# Mutations in a minibinder against an ABM domain-containing protein

The target was an ABM domain-containing protein from the Terrabacteria group.

Target sequence: MNVMMVRAKVKPESASEAEAATRRMFSALNEARPVGVHYASCKLADGVTFVALVALEDPANNPLPSIPEWVAFQESLEAWRAAPPAFEQLTVVGSYGFF

Starting binder: SEELRESLEERKEAYKELKEIAGNEDITDDEAYYVVFMAHYNIFEAYNMILKYAKSDDEDDKEAVRRLIKVLEELIRLFEYAKGIYDERRRRRQ

The predicted pose of the binder on its target:
Amino acid sequence: MNVMMVRAKVKPESASEAEAATRRMFSALNEARPVGVHYASCKLADGVTFVALVALEDPANNPLPSIPEWVAFQESLEAWRAAPPAFEQLTVVGSYGFF
Amino acid sequence: SEELRESLEERKEAYKELKEIAGNEDITDDEAYYVVFMAHYNIFEAYNMILKYAKSDDEDDKEAVRRLIKVLEELIRLFEYAKGIYDERRRRRQ
């Protein structure tokens, strides 16, 4: 299973707003329960670096854009970030409770 | 706007990298997944940046938006091409 790891550092003055938007997006995701999406976002101890894991079972038919809170989050990313996000393609070698 | 110019360069570089991967005759399933995923991300980033600056009166912004629209069109074509490859391979393995 393919997983994309996204590491994104935000500006310190944007960290609170970015976290709040992330929480709203995940509240909406947990309510809508889009099929074929596995998504987690974590914040590092520095308070400004977010690390997310995103797995789409069918990346050609991504269900996330149909969720308004995801769209709003994506619209705001450029304003919050301190640097371009880093992407890494991962292969799952074991999973419990996630994938 | 510096934000807009940076985004334009990022989308252009992403397109070049993804096009190179998608053009390989021996593209792997993981590479096809990567191209589809990353093309979608860059399309969304380009679209959002275009909308953000669509009504700017700054002539440099207007030119950057025009260029970003062209990159967006290229990314969309690449996405559809890679999607076609990915979908065909999934179908053949079923």

All structures and binding outcomes described here were predicted by computation, and none was measured.

## S7N + E10D + Y86V + R90M

Binder S7 grazed target E78, while E10 formed a salt bridge with target R81 and lay against P84. Binder Y86 rested on target P59, and R90 paired with D58. The candidate was expected to be a much weaker binder than the starting design, which remained the parent sequence. It could not be placed reliably on the target, possibly because shorter or uncharged side chains undermined both salt bridges.

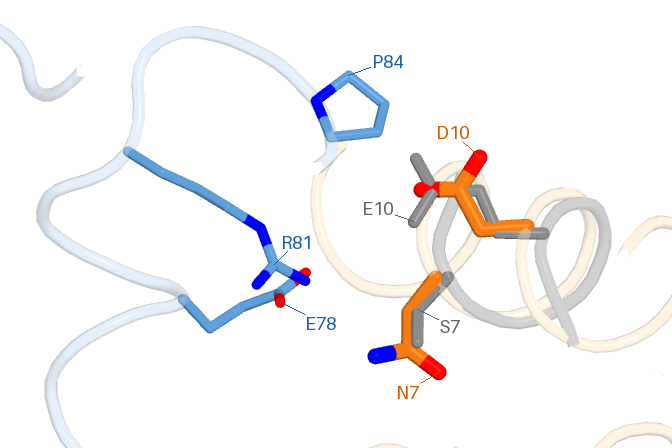
E10D and S7N near target E78, R81 and P84, with old side chains gray, new ones orange and target residues blue. Dashes in these pictures mark polar contacts in a single prediction; the text follows the consensus of the predictions, so the two can differ.

## E3D + F37N + F44W

Binder E3 brushed target E78 and A79. F37 sat against target M4, V54, L56 and F87, and F44 against W70, V71 and Q74. Prediction pointed to a much weaker binder, with no dependable pose. Polar asparagine probably suited the hydrophobic patch poorly, and tryptophan may have been too bulky at 44.

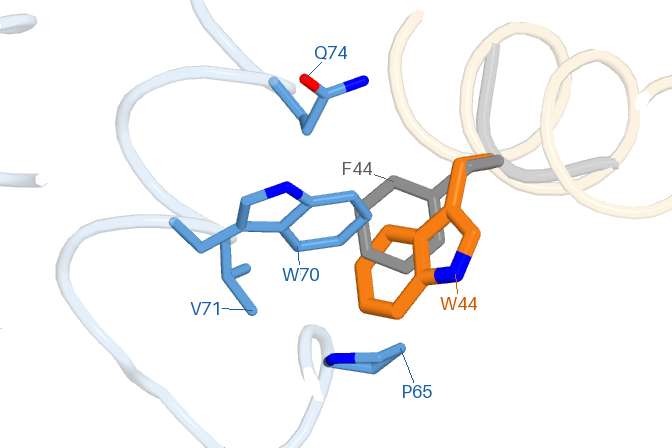
F44W laid onto the parent's pose, beside target P65, W70, V71 and Q74.

## E6R + N48L + E73K

Binder E6 and E73 had no persistent target contacts, and N48 lay against target E75. This candidate was expected to be a stronger binder and became the parent sequence. R6 formed a salt bridge with target E78, hydrogen-bonded to its backbone and packed against R81 despite their like charges. L48 still touched E75, and K73 stayed clear of the target. Arginine's reach toward E78 was the likeliest benefit, though it was not tested alone.

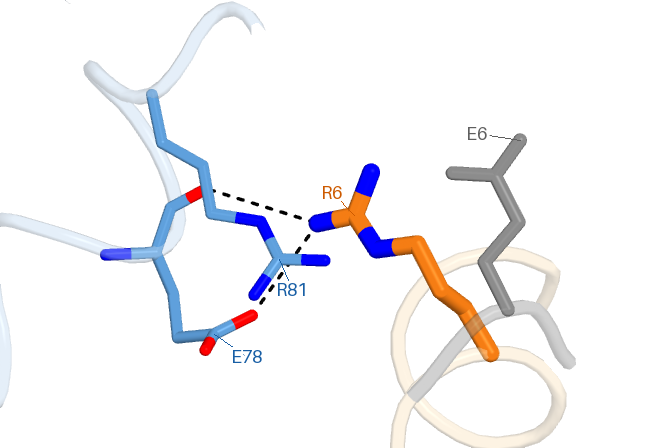
E6R with target E78 and R81.

## R6W + Y33G + F37Y + M38V

Binder R6 held target E78, while Y33 contacted target N2 and P59 and hydrogen-bonded to the L56 backbone. F37 covered the hydrophobic patch, and M38 touched target F87. A much weaker binder was expected. Y37 and V38 preserved their packing, but W6 disengaged, G33 barely reached the target and binder D30 lost its hydrogen bonds. The losses at 6 and 33 seemed the main cost.

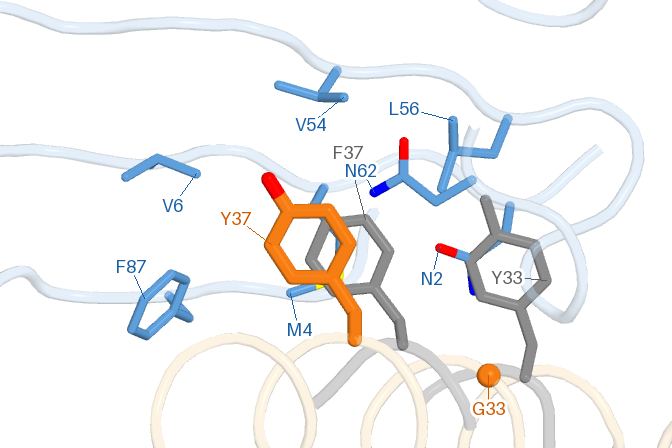
F37Y and Y33G with target N2, M4, V54, L56 and F87.

## E3D + D30E + F37W + Y41F

Binder E3 sat near the like-charged target E78, and D30 hydrogen-bonded to target N2 and, through a backbone contact, Q89. Both F37 and Y41 touched target F87. The candidate was expected to bind more weakly than the parent sequence. D3 made no lasting contact, F41 kept F87 and W37 additionally reached P59. E30 lost the bond to N2, perhaps because its longer side chain misplaced the carboxylate.

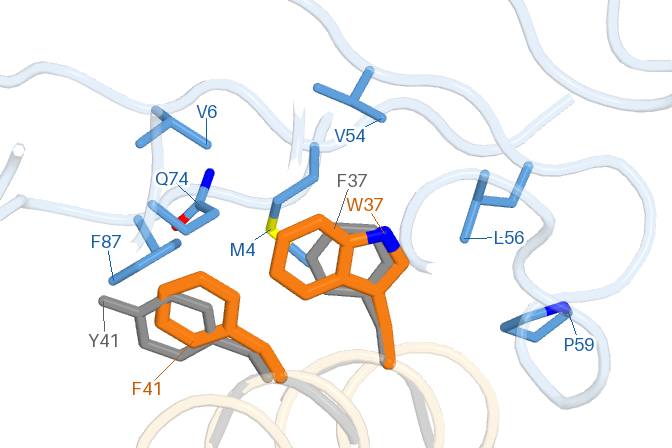
F37W and Y41F with target M4, V54, L56, P59 and F87.

## Y34Q + M38Y + H40M + F44I

Binder Y34 packed against target M4 and Q89, M38 against F87, H40 against N62, and F44 against P65, W70, V71 and Q74. These mutations gave what was expected to be a much weaker binder. No reliable complex emerged. Isoleucine may have failed to replace the broad ring of F44, although all four changes lay in the central contact helix.

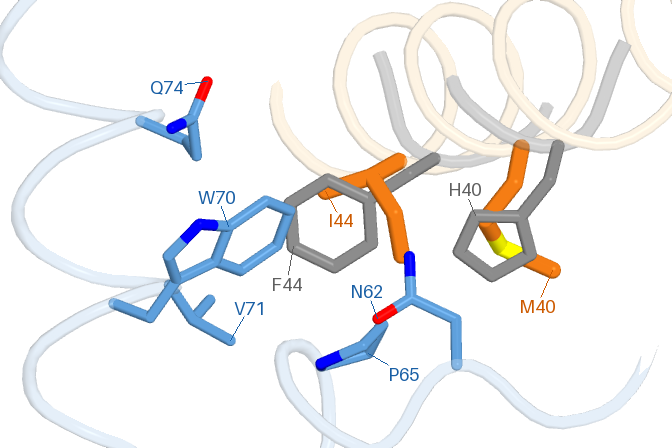
F44I and H40M with target N62, P65, W70, V71 and Q74.

## H40L + F44K + E45K

Binder H40 touched target N62, and F44 occupied the site around W70 and V71. Binder E45 hydrogen-bonded to target Q74 but lay near the acidic E78. The prediction was for a much weaker binder whose position was uncertain. Any attraction between K45 and E78 was probably outweighed by placing a charge in F44's largely nonpolar site.

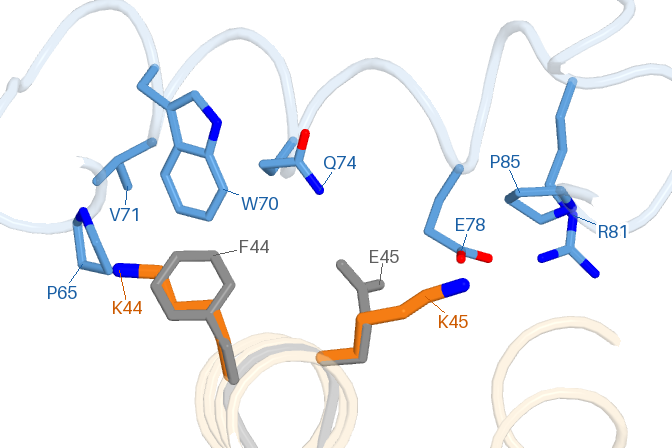
F44K and E45K laid onto the parent's pose, near target W70, V71, Q74 and E78.

## E3Q + V36L + F37Y + F79Y

Binder E3 neighbored target E78, V36 touched P59 and A60, F37 covered the patch around V54, and F79 touched A60. The candidate was expected to bind about as well as the parent sequence, which was retained. Q3 packed on E78, L36 kept only P59, and Y79 hydrogen-bonded to the A60 backbone. Y37 preserved the phenylalanine's contacts, suggesting that it had not been the main problem when combined with Y33G.

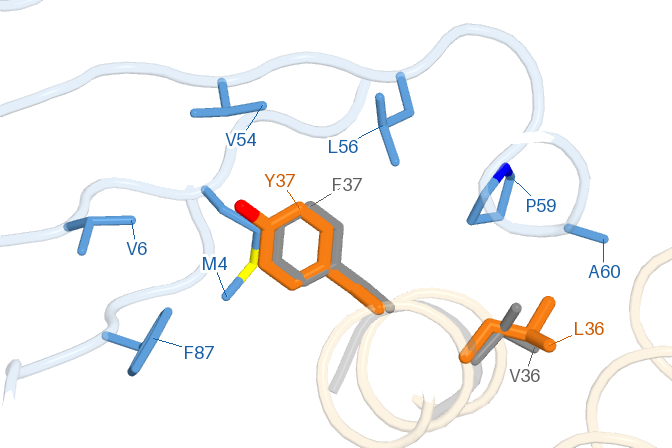
F37Y and V36L with target M4, V54, L56, P59, A60 and F87.

## D30T + Y34Q + L48Y + Y86W

Binder D30 hydrogen-bonded to target N2 and Q89, Y34 touched M4 and Q89, L48 touched E75, and Y86 rested on P59. Expected binding was much weaker. Each replacement retained some packing, but T30 made neither hydrogen bond, and binder V36 and F79 lost target A60. The missing bonds and loosened loop contact may both have contributed.

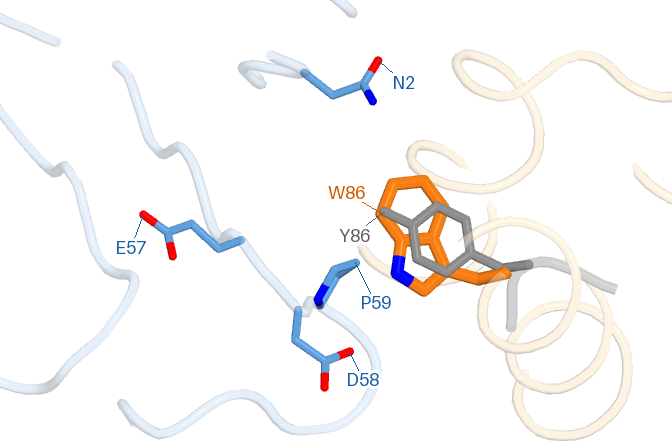
Y86W with target N2, E57, D58 and P59.

## R6K + K83L + Y86V

Binder R6 bridged to target E78, while K83 and Y86 lay on the target loop at A60 and P59. This too was expected to be a much weaker binder. L83 kept A60, but V86 scarcely reached P59 and K6 made no stable contact. Positive charge alone appeared insufficient at 6, where arginine offers greater length and more hydrogen-bond donors.

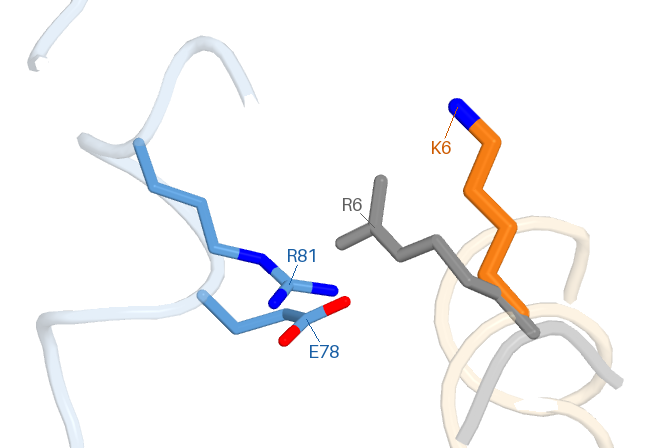
R6K with target E78 and R81.

## R6K + F79V + Y86F

In the parent sequence, binder R6 engaged target E78 and R81, F79 touched A60, and Y86 touched P59. A much weaker binder was again expected. F86 stayed on P59, but K6 and V79 were out of contact. Binder E10 also lost its salt bridge to target R81, which paired with binder E45 instead. Shortening the side chains at 6 and 79 probably loosened both ends of the interface.

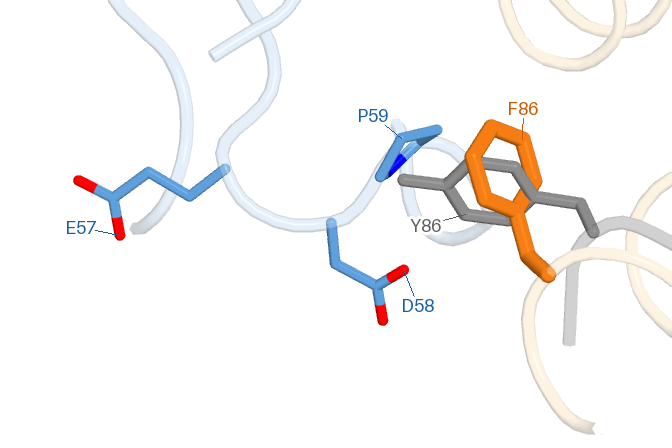
Y86F with target E57, D58 and P59.

## E10D + E20A + Y33W

Binder E10 paired with target R81, E20 was away from the interface, and Y33 contacted target N2, L56 and P59. The candidate was expected to be a weaker binder. D10 kept the salt bridge, and W33 kept the tyrosine's contacts while extending to V3, M4 and Q89. Binder F37 lost target F87, but the contacts did not clearly explain the decline.

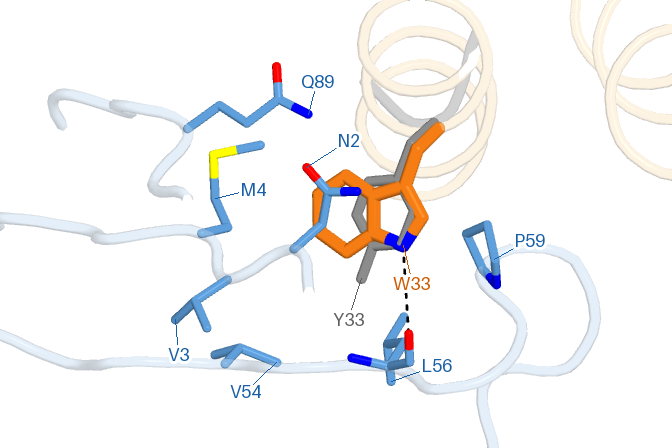
Y33W with target N2, V3, M4, L56, P59 and Q89.

## R6W + E10Y + L48N

Binder R6 and E10 formed salt bridges with target E78 and R81, respectively, and L48 packed on E75. Relative to the parent sequence, a weaker binder was expected. W6 and Y10 both settled against target P84, while N48 only grazed E75. Aromatic packing apparently did not compensate for the lost charge pairs.

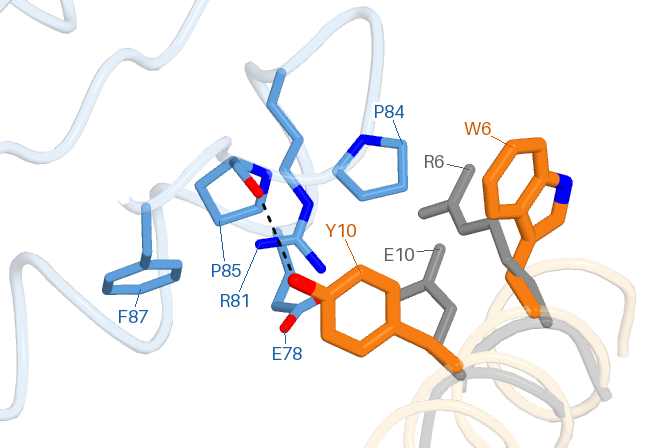
R6W and E10Y with target E78, R81, P84, P85 and F87.

## E3Y + R6W + Y33L + L48K

Binder E3 and R6 lay by target E78, Y33 hydrogen-bonded to the target L56 backbone, and L48 touched E75. The result was expected to be a much weaker binder, and its pose was unresolved. Neither W6 nor L33 could reproduce the polar interactions of the original residue, a plausible cause.

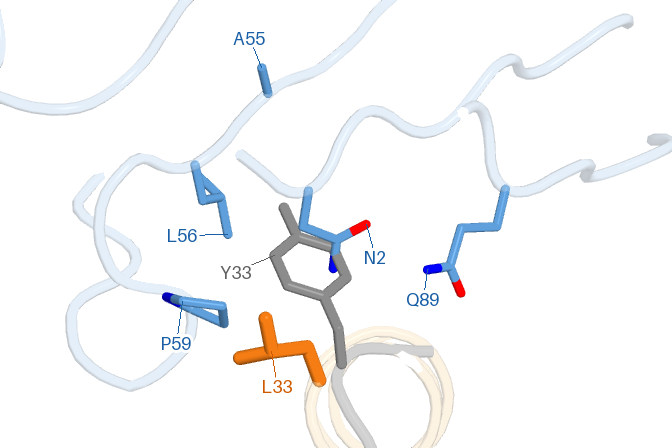
Y33L with target N2, A55, L56, P59 and Q89.

## E3I + A32V + Y34R + E45L

Binder E3 and E45 both sat near the acidic target E78, with E45 also hydrogen-bonding to Q74. A32 had no lasting contact, and Y34 packed on target M4 and Q89. Expected to be a stronger binder, this candidate became the parent sequence. I3 packed on target A79, V32 remained out of contact, and R34 and L45 touched the target only lightly. Binder Y41 gained packing on target W70 and Q74 and a hydrogen bond to Q74. Reduced repulsion near E78 and the better-seated Y41 may explain the gain, but no mutation was isolated.

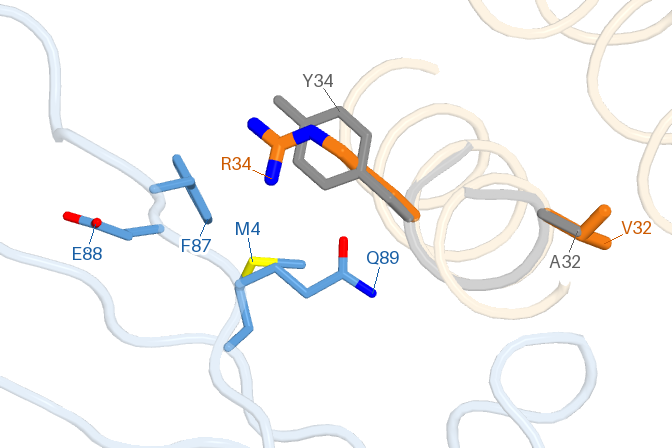
Y34R and A32V with target M4, F87, E88 and Q89.

## R6E + E10R + Y33H + L45I

Binder R6 paired with target E78 and E10 with R81. Y33 bonded to the target L56 backbone, and L45 grazed Q74 and E78. The candidate was expected to be a much weaker binder than the new parent sequence. R10 took over the bonds to E78 and I45 packed more closely, but E6 disengaged and the R81 salt bridge disappeared. H33 barely touched the target, and binder D30 lost its hydrogen bonds. Either the charge swap or the smaller ring could have been responsible.

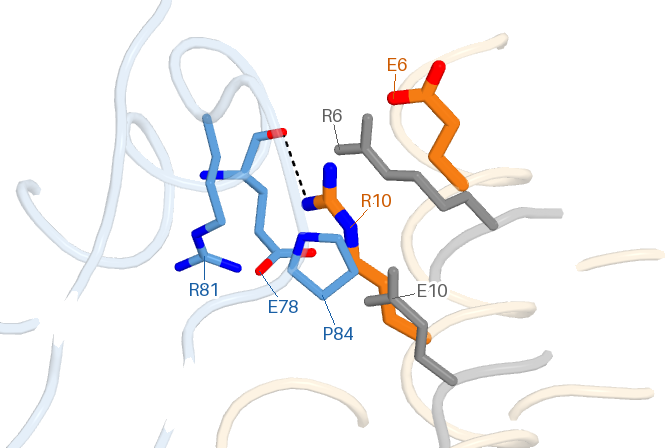
E10R and R6E with target E78, R81 and P84.

## R34Q + H40R + F44R + F79I

Binder R34 lightly touched the target around M4 and Q89, as H40 did at N62 and P65. F44 packed on target W70, V71 and Q74, and F79 on A60. Modelling indicated a much weaker binder with no credible placement. As with the earlier replacements of F44, losing the close fit of its phenyl ring was a likely cause.

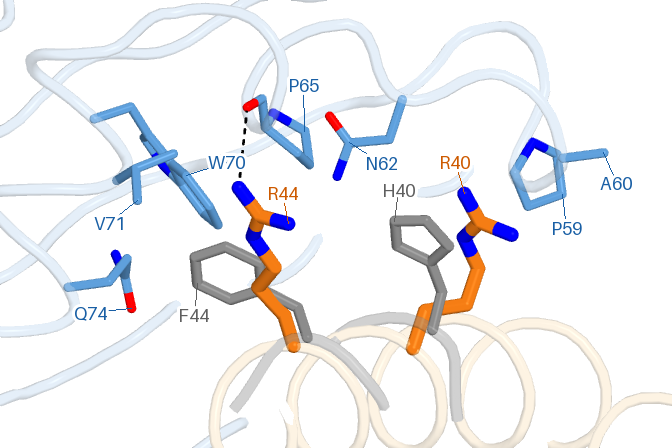
F44R and H40R with target N62, P65, W70, V71 and Q74.

## Y33D + R34E + L45I + F79A

Binder Y33 contacted target N2, L56 and P59, F79 touched A60, and R34 and L45 made only glancing contacts. A weaker binder was expected. D33 retained just P59, A79 lost contact, and E34 and I45 remained marginal. Binder R6 also lost its salt bridge to target E78. Removing two aromatic rings probably left the target loop less well supported.

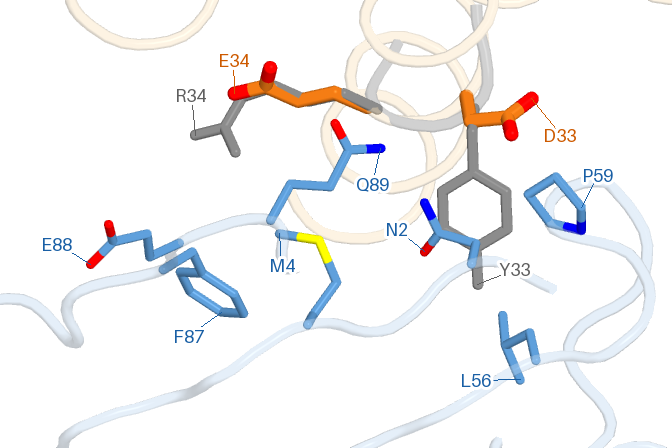
Y33D and R34E with target N2, M4, L56, P59 and Q89.

## G23N + N24D + R93K

Binder G23, N24 and R93 had no persistent contact with the target. Expected binding was essentially unchanged, and the parent sequence was kept. The replacements also stayed off the interface, which probably accounted for their neutrality.

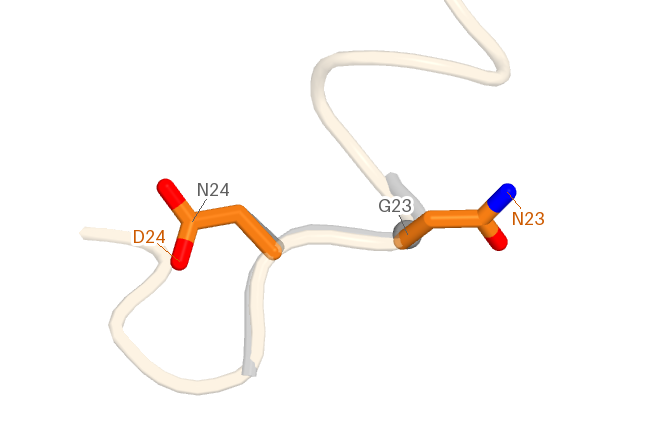
G23N and N24D, with no target residue close enough to be drawn.

## Final design and target preferences

The best design combined E6R + N48L + E73K with E3I + A32V + Y34R + E45L. It had a confidently modelled interface and was expected to be a much stronger binder than the starting design.

Final sequence: SEILRRSLEERKEAYKELKEIAGNEDITDDEVYRVVFMAHYNIFLAYLMILKYAKSDDEDDKEAVRRLIKVLKELIRLFEYAKGIYDERRRRRQ

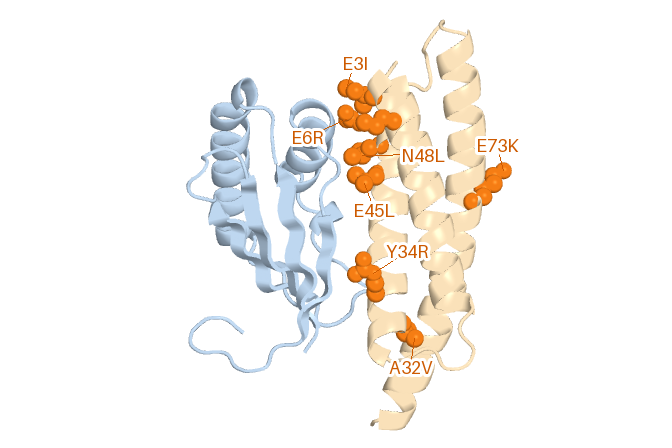
The final complex, with the target pale blue, the binder pale orange and side chains that differ from the start as orange spheres.

Because mutations were always combined, the preferences at single positions were inferred. The predictions favored an aromatic core on the binder's second helix: Y33 bonding to the target L56 backbone, phenylalanine or tyrosine at 37 over target M4, V54 and L56, Y41 against W70, Q74 and F87, and F44 against W70 and V71. Every candidate that replaced Y33 or F44 was predicted to be weaker, even with a larger ring.

Around this core, the predictions favored binder R6 and E10 opposite target E78 and R81, and D30 bonding to target N2 and Q89. Uncharged residues at binder 3, 45 and 48 suited the target helix carrying E75 and E78. The target's D58–A60 loop was matched by an aromatic residue at binder 79, tyrosine at 86 and arginine at 90. The changes to avoid were replacing R6, even with lysine, shrinking the aromatic side chains at 33, 37, 44, 79 or 86, putting a charge at 44, and giving up salt bridges or hydrogen bonds merely to add bulk.